The target was a bacterial DUF1905 domain-containing protein, possibly just one domain of it: VLKMPQVVCSVGEIFPGMHCLWVPDETVNSFGKQKRVIATAAKLQWHCAFNKSKTHGYYIYLNKEKFKELNLKNGSKIKIDFKADTTDLQ

The starting design was a 93-residue minibinder: KEEEEVEELEEEFEELLANSKRNKKTRRRAKKWFKKVMRLYRIILKSPKSNSSSREKAKKEMQKEFRKIMDILQESGGIINALIELMEELFEE

Backbone model:
Amino acid sequence: VLKMPQVVCSVGEIFPGMHCLWVPDETVNSFGKQKRVIATAAKLQWHCAFNKSKTHGYYIYLNKEKFKELNLKNGSKIKIDFKADTTDLQ
Amino acid sequence: KEEEEVEELEEEFEELLANSKRNKKTRRRAKKWFKKVMRLYRIILKSPKSNSSSREKAKKEMQKEFRKIMDILQESGGIINALIELMEELFEE
């Protein structure tokens, strides 16, 4: 299994109540056209996608459960592993 | 002019659904979500910008609807990105 460097992402909100991880442009660009990824942080692993914010760059969405489970707050930084997700969409 | 913007969003959403590779259940849930979001958006457009409780209620309900759809889709695309950008602007006012 190919290991990739962990990426430091900042926790924020796209708009009030909608949490996300801001992903550095370099990280997203390294995936080329591949936007669907599997994120790993601590004991959690989940499917997501790189999305583009008008004002902040790229992000991935965090639901309320993951936000709580990862013990995050706005402004926190967290290390994430991203891998390309080649599974079928449901 | 406001109705034109809504009609353009509705046309874009129908195209997104037509081109989607998501399963039938997911597409049906996304369509139901979109109808509700557009109803809420119309309320916002019709409400005065001053302290209208209807406007604020609709904005809060849209937040809930966006959280629901993001949980279902786990990724956004096309029209959902456009709607998220609209929400960013609404909360910046």

The site on the target included a hydrophobic patch formed by Phe15, Pro16, Met18 and Tyr61, a polar stretch from Asn51 to Lys54, and a tail ending in Leu89 and Gln90. The binder's third and fourth helices covered the patch and the polar stretch, while its loop around Arg22 met the tail. Every effect described here rests on a computed assessment of a predicted structure, and neither structures nor outcomes were measured.

## Round 1: position 63

The first mutation put leucine in place of Gln63, in the binder's third helix. The glutamine had rested against the target's Phe15 and hydrogen-bonded to the backbone of Pro16.

With this mutation, predicted binding improved, and the variant became the running best. Leu63 packed against the target's Phe15, Pro16 and Met18. The pose also shifted, bringing the binder's Arg67 onto the target's Met18 and its Gln74 onto Tyr61. Leucine's compact, branched side chain probably fitted the patch well enough to outweigh the lost hydrogen bond.

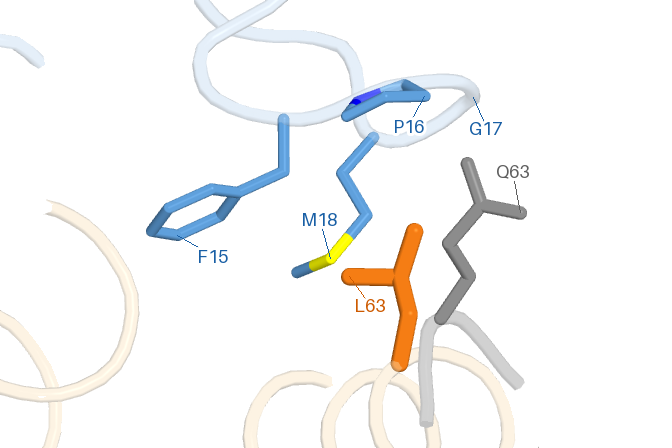
Leucine (orange) in place of the binder's Gln63 (gray), with the target's Phe15, Pro16 and Met18 in blue. Here and below, any dashes link polar atoms that lie close in one sampled model; the text goes by what most predictions agree on, which may be fewer bonds.

## Round 2: position 74

Glycine went in place of Gln74, a third-helix residue that lay against the target's Tyr61.

The variant's predicted affinity sank below that of the running best. Gly74 only grazed the target's Asn51 and Tyr61, and the binder's Leu63 lost contact with Met18. Removing the side chain probably left the tyrosine less covered and may have loosened the helix.

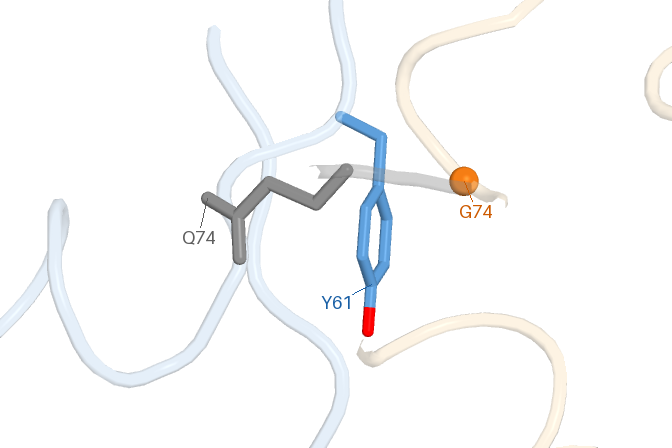
Glycine in place of the binder's Gln74, beside the target's Tyr61.

## Round 3: positions 75 and 84

This round put glycine in place of Glu75, which brushed the target's His47, and methionine in place of Ile84, a fourth-helix residue lightly touching the target's Phe15, Asn51, Lys52 and Tyr59.

The pair appeared unfavorable to binding in the model. Met84 packed against the target's Ile14, Phe15 and Tyr59, but the binder's Phe66 came off Phe15, and Gly75 made only glancing contacts. Methionine may have displaced existing packing, or glycine may have weakened the helix.

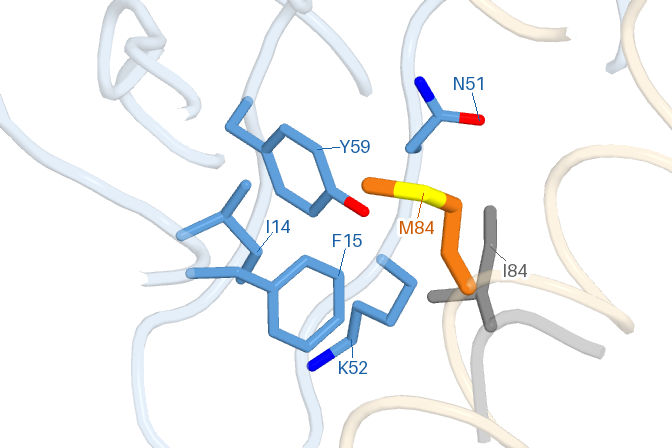
Methionine in place of the binder's Ile84, near the target's Ile14, Phe15 and Tyr59.

## Round 4: positions 21, 79 and 92

Tyrosine went in place of Lys21, glycine in place of Ile79, and tyrosine in place of Glu92. Lys21 had skimmed the target's tail and Glu92 its Thr55, while Ile79 had no lasting contact.

Predicted binding was essentially unaffected, so the running best stayed. Tyr21 lay against the target's Leu89 and Gln90, Tyr92 met Phe15 and hydrogen-bonded to the backbone of Ile14, and Gly79 stayed clear. Either these peripheral contacts were worth little or the mutations offset one another.

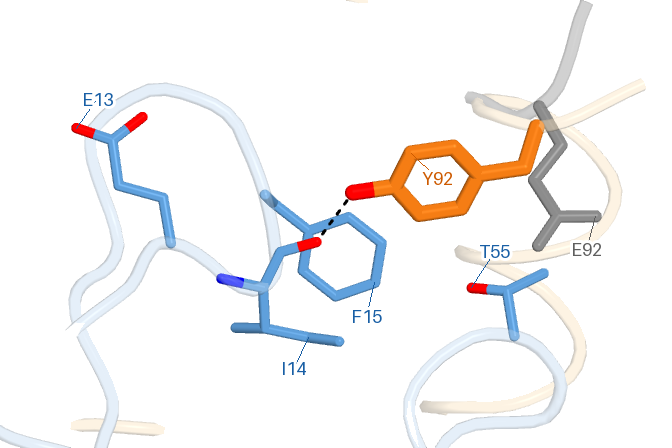
Tyrosine in place of the binder's Glu92, near the target's Ile14, Phe15 and Thr55.

## Round 5: positions 71 and 89

Leucine went in place of Asp71, which touched and hydrogen-bonded to the target's Tyr61. Aspartate went in place of the binder's Glu89, which formed a salt bridge with the target's Lys54.

This variant's computed affinity fell below that of the running best. Asp89 kept the salt bridge, whereas Leu71 left Tyr61 for the target's Asn63. A leucine side chain cannot hydrogen-bond, so losing the link to the tyrosine was the likelier cost, though neither mutation was tried alone.

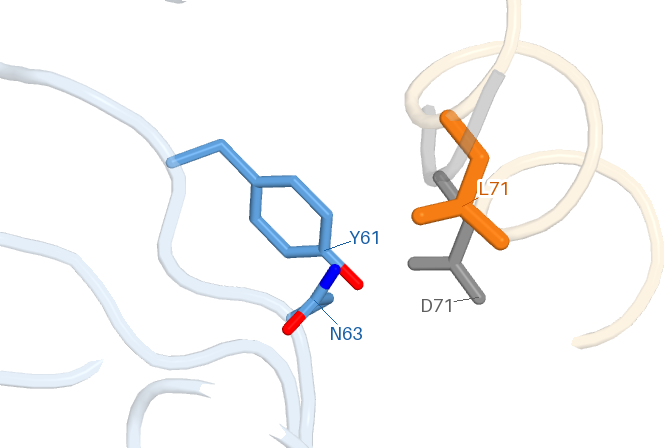
Leucine in place of the binder's Asp71, with the target's Tyr61 and Asn63.

## Round 6: positions 63 and 91

Glutamate went in place of Leu63, which sat on the target's Phe15, Pro16 and Met18. Tryptophan went in place of Phe91, which lightly touched the first two.

Together they were predicted to be strongly unfavorable to binding, and the binder could not be placed reliably. Burying a charge against a hydrophobic patch is costly, which could explain the result, although the bulkier tryptophan may have contributed.

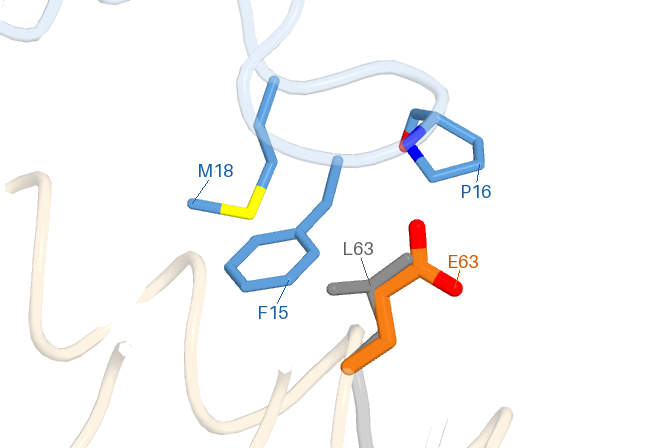
Glutamate in place of the binder's Leu63, with the target's Phe15, Pro16 and Met18.

## Round 7: position 77

Tyrosine went in place of Gly77, in the loop between the third and fourth helices. The glycine had only just reached the target's Arg36 and Ala49.

Predicted binding suffered, even though Tyr77 packed against the target's Lys35 and Ala49. The contacts did not explain the decline. Glycine can adopt backbone angles that strain other residues, and this turn may have needed that freedom.

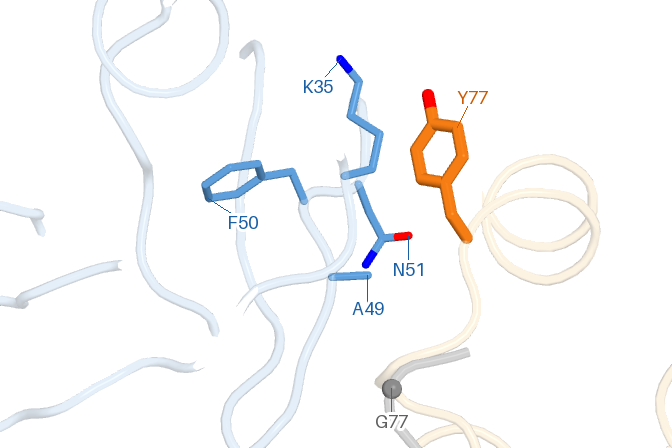
Tyrosine in place of the binder's Gly77, near the target's Lys35 and Ala49.

## Round 8: positions 63, 70 and 89

Methionine went in place of Leu63 on the hydrophobic patch, glutamine in place of Met70, and tryptophan in place of Glu89. Met70 had lain across the target's Met18 and Tyr61, and Glu89 had paired with its Lys54.

The variant's expected affinity dropped far below that of the running best, and no dependable pose emerged. It had reshaped one hydrophobic contact, made another polar and removed a charge pair, so no single cause could be picked out.

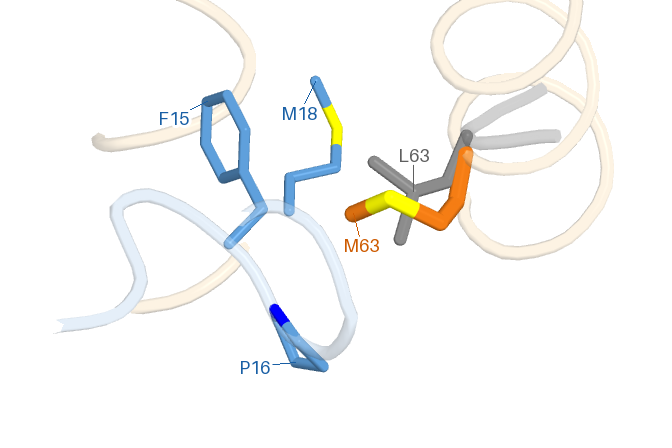
Methionine in place of the binder's Leu63, with the target's Phe15, Pro16 and Met18.

## Round 9: positions 75 and 77

Serine went in place of Glu75 and methionine in place of Gly77. Both old residues had made only faint contacts, the first with the target's His47 and the second with Arg36 and Ala49.

In the running best, these mutations seemed unfavorable to predicted binding. Ser75 met the target's Arg36 and Met77 its Lys35, but the binder's Gln74 slipped off Tyr61. As in round 7, a side chain at position 77 may have disturbed the turn, though losing the glutamate could also have mattered.

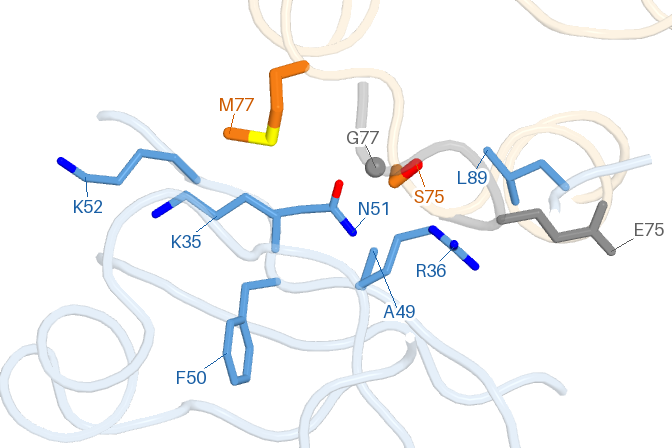
Serine and methionine in place of the binder's Glu75 and Gly77, near the target's Lys35 and Arg36.

## Round 10: positions 76 and 90

Tyrosine went in place of Ser76, at the end of the third helix, where it now just skimmed the target's Arg36 and Leu89. Valine went in place of the binder's Leu90, which had no regular contact with the target.

Modelled binding improved, and both mutations entered the running best. Tyr76 packed against the target's Leu89 and Gln90 and hydrogen-bonded to the latter's backbone, while Val90 stayed off the interface. The binder's Gln74 gained contact with the target's Cys48, and Glu75 formed a salt bridge with Arg36, although the bridge to Lys54 disappeared. A ring large enough to reach the tail was the likelier source of the gain, but it was not tested apart from the valine.

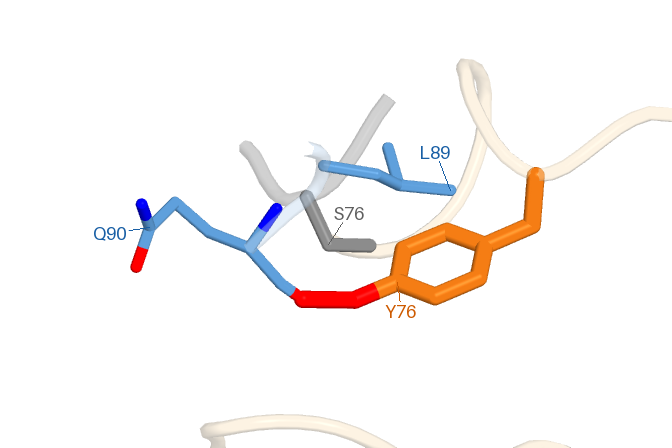
Tyrosine in place of the binder's Ser76, with the target's Leu89 and Gln90.

## Round 11: position 81

Glutamine went in place of Asn81, a fourth-helix residue in faint contact with the target's Asn51.

The variant's predicted affinity stayed about level with that of the running best, and it was not kept. The longer Gln81 touched the target's Lys52 and hydrogen-bonded to its backbone. Such a bond often just replaces one with water, which may be why it added little.

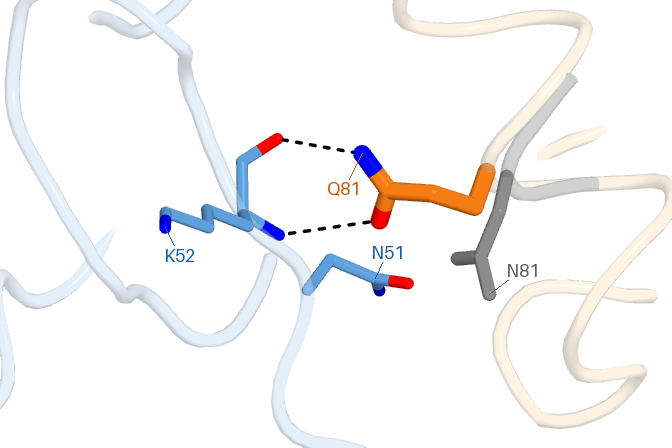
Glutamine in place of the binder's Asn81, with the target's Asn51 and Lys52.

## Round 12: position 76

Phenylalanine went in place of Tyr76, which packed against the target's Leu89 and Gln90 and hydrogen-bonded to the Gln90 backbone.

The mutation seemed inconsequential for predicted binding, and tyrosine stayed. Phe76 kept both packing contacts without the hydrogen bond, suggesting that the ring mattered more than the hydroxyl.

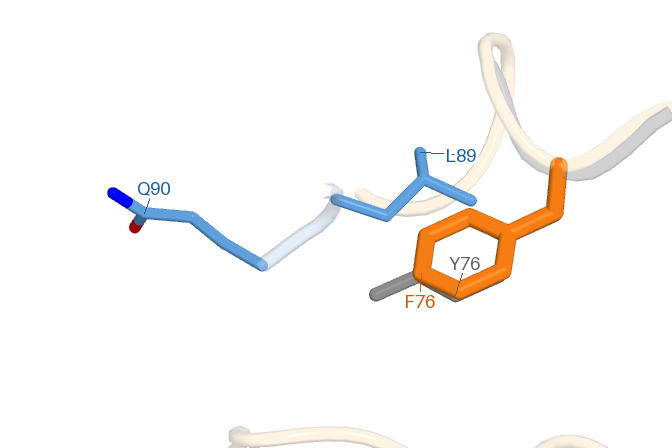
Phenylalanine in place of the binder's Tyr76, with the target's Leu89 and Gln90.

## Round 13: positions 22 and 63

Glutamine went in place of Arg22, a loop residue grazing the target's Gln90, and tryptophan in place of Leu63 on the hydrophobic patch.

Predicted binding suffered badly. Gln22 made no stable contact, while Trp63 touched the same three residues as leucine had. Elsewhere the binder's Ile84 gained packing, but its Phe91, Gln74 and Glu75 lost packing against the target's Phe15, Cys48 and Arg36, respectively. The large ring may have pushed the helices out of position, though the loop mutation could have shared the cost.

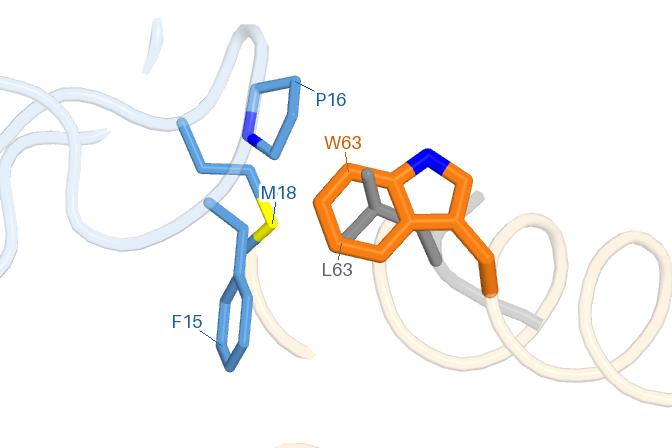
Tryptophan in place of the binder's Leu63, with the target's Phe15, Pro16 and Met18.

## Round 14: position 22

Methionine went in place of Arg22, again replacing the residue that lightly touched the target's Gln90.

The variant's computed affinity slipped below that of the running best. Met22 found no lasting partner. The binder's Gln74 and Glu75 again lost packing against the target's Cys48 and Arg36, although new hydrogen bonds formed nearby. Since both replacements of Arg22 came with these losses, the arginine may have helped hold the pose, perhaps through attraction to the acidic tail.

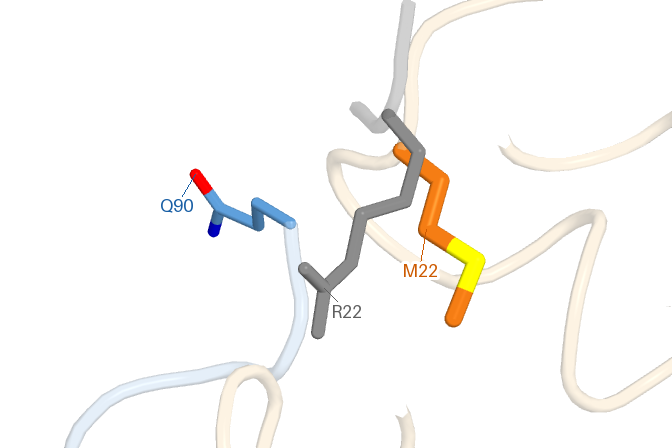
Methionine in place of the binder's Arg22, beside the target's Gln90.

## Round 15: positions 63, 74 and 84

Glutamate went in place of Leu63, aspartate in place of Gln74, and lysine in place of Ile84. These had packed against the target's hydrophobic patch, its Cys48 and Tyr61, and its Asn51, respectively.

The combination looked highly unfavorable to binding in the prediction, which gave no trustworthy pose. Three packed positions had become charged, probably making them costly to bury, but their separate effects were unknown.

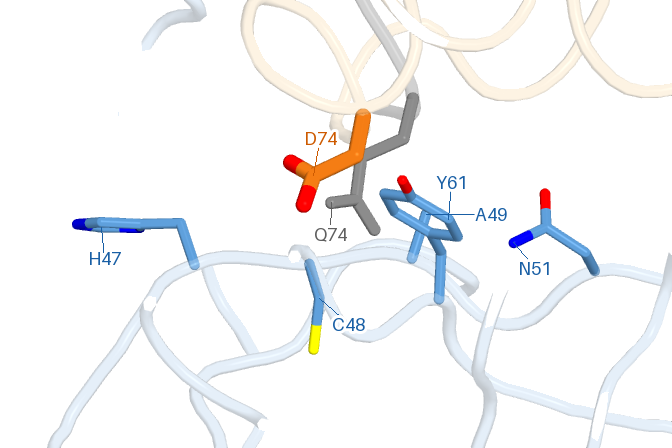
Aspartate in place of the binder's Gln74, near the target's Cys48, Asn51 and Tyr61.

## Round 16: positions 74, 79 and 81

Asparagine went in place of Gln74, valine in place of Ile79, and glutamine in place of Asn81. Gln74 had packed against the target's Cys48 and Tyr61, Ile79 had no persistent contact, and Asn81 brushed the target's Asn51.

With these three, predicted binding improved, and all were carried forward. Asn74 stayed on the target's Tyr61, and its backbone hydrogen-bonded to Asn51. Gln81 again bonded to the Lys52 backbone, and Val79 remained off the interface. Because Gln81 alone had changed little, the gain probably needed one or both of the other mutations. The shorter asparagine may have let the helix sit closer to the target.

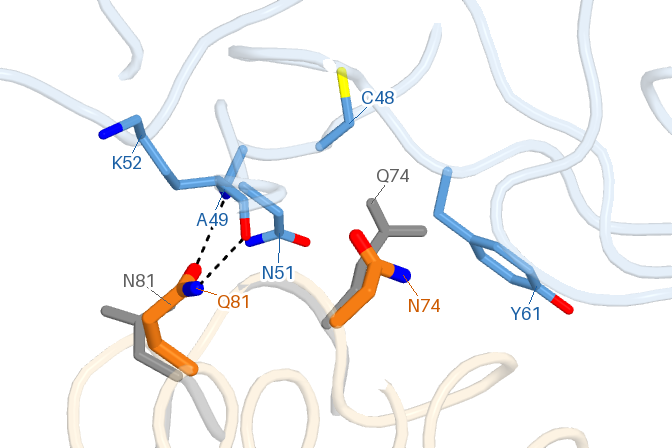
Asparagine and glutamine in place of the binder's Gln74 and Asn81, with the target's Asn51, Lys52 and Tyr61.

## What the target wanted

The best design overall came from round 16 and carried Leu63, Asn74, Tyr76, Val79, Gln81 and Val90. Its interface was confidently modelled, and its predicted binding was far better than that of the start.

Its sequence was: KEEEEVEELEEEFEELLANSKRNKKTRRRAKKWFKKVMRLYRIILKSPKSNSSSREKAKKEMLKEFRKIMDILNEYGGVIQALIELMEEVFEE

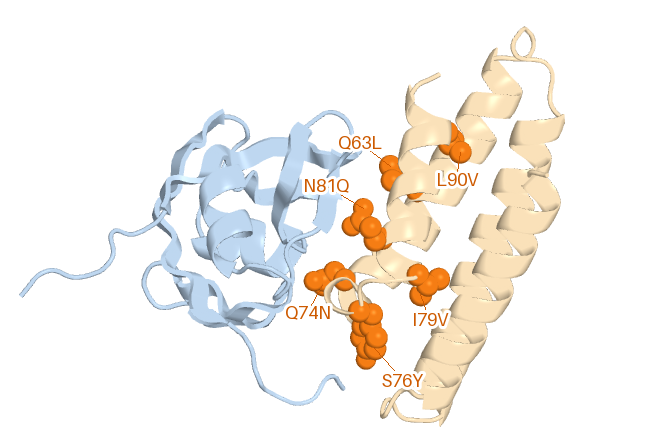
The final complex, with the target in pale blue, the binder in pale orange and the side chains that differ from the start as orange spheres.

The predictions favored a hydrophobic cover for the target's Phe15, Pro16 and Met18, supplied by the binder's Leu63, Phe66, Met70, Met87 and Phe91. Leucine did best at position 63. Every variant with glutamate, methionine or tryptophan there fared far worse, though always alongside other mutations.

Beside that cover, the favored design had polar partners. Its Asp71 hydrogen-bonded to the target's Tyr61, and a neutral amide at position 74 packed against the same ring. Glu75 paired with the target's Arg36, while Gln81 and Glu88 bonded to the stretch from Lys52 to Lys54. For the target's tail, the predictions favored an aromatic ring at position 76, with or without a hydroxyl, and keeping Arg22.

They argued against adding charges at packed positions, cutting position 74 back to glycine, and replacing Gly77 with a large side chain. New contacts at the rim often brought no predicted gain, especially when established packing was lost elsewhere.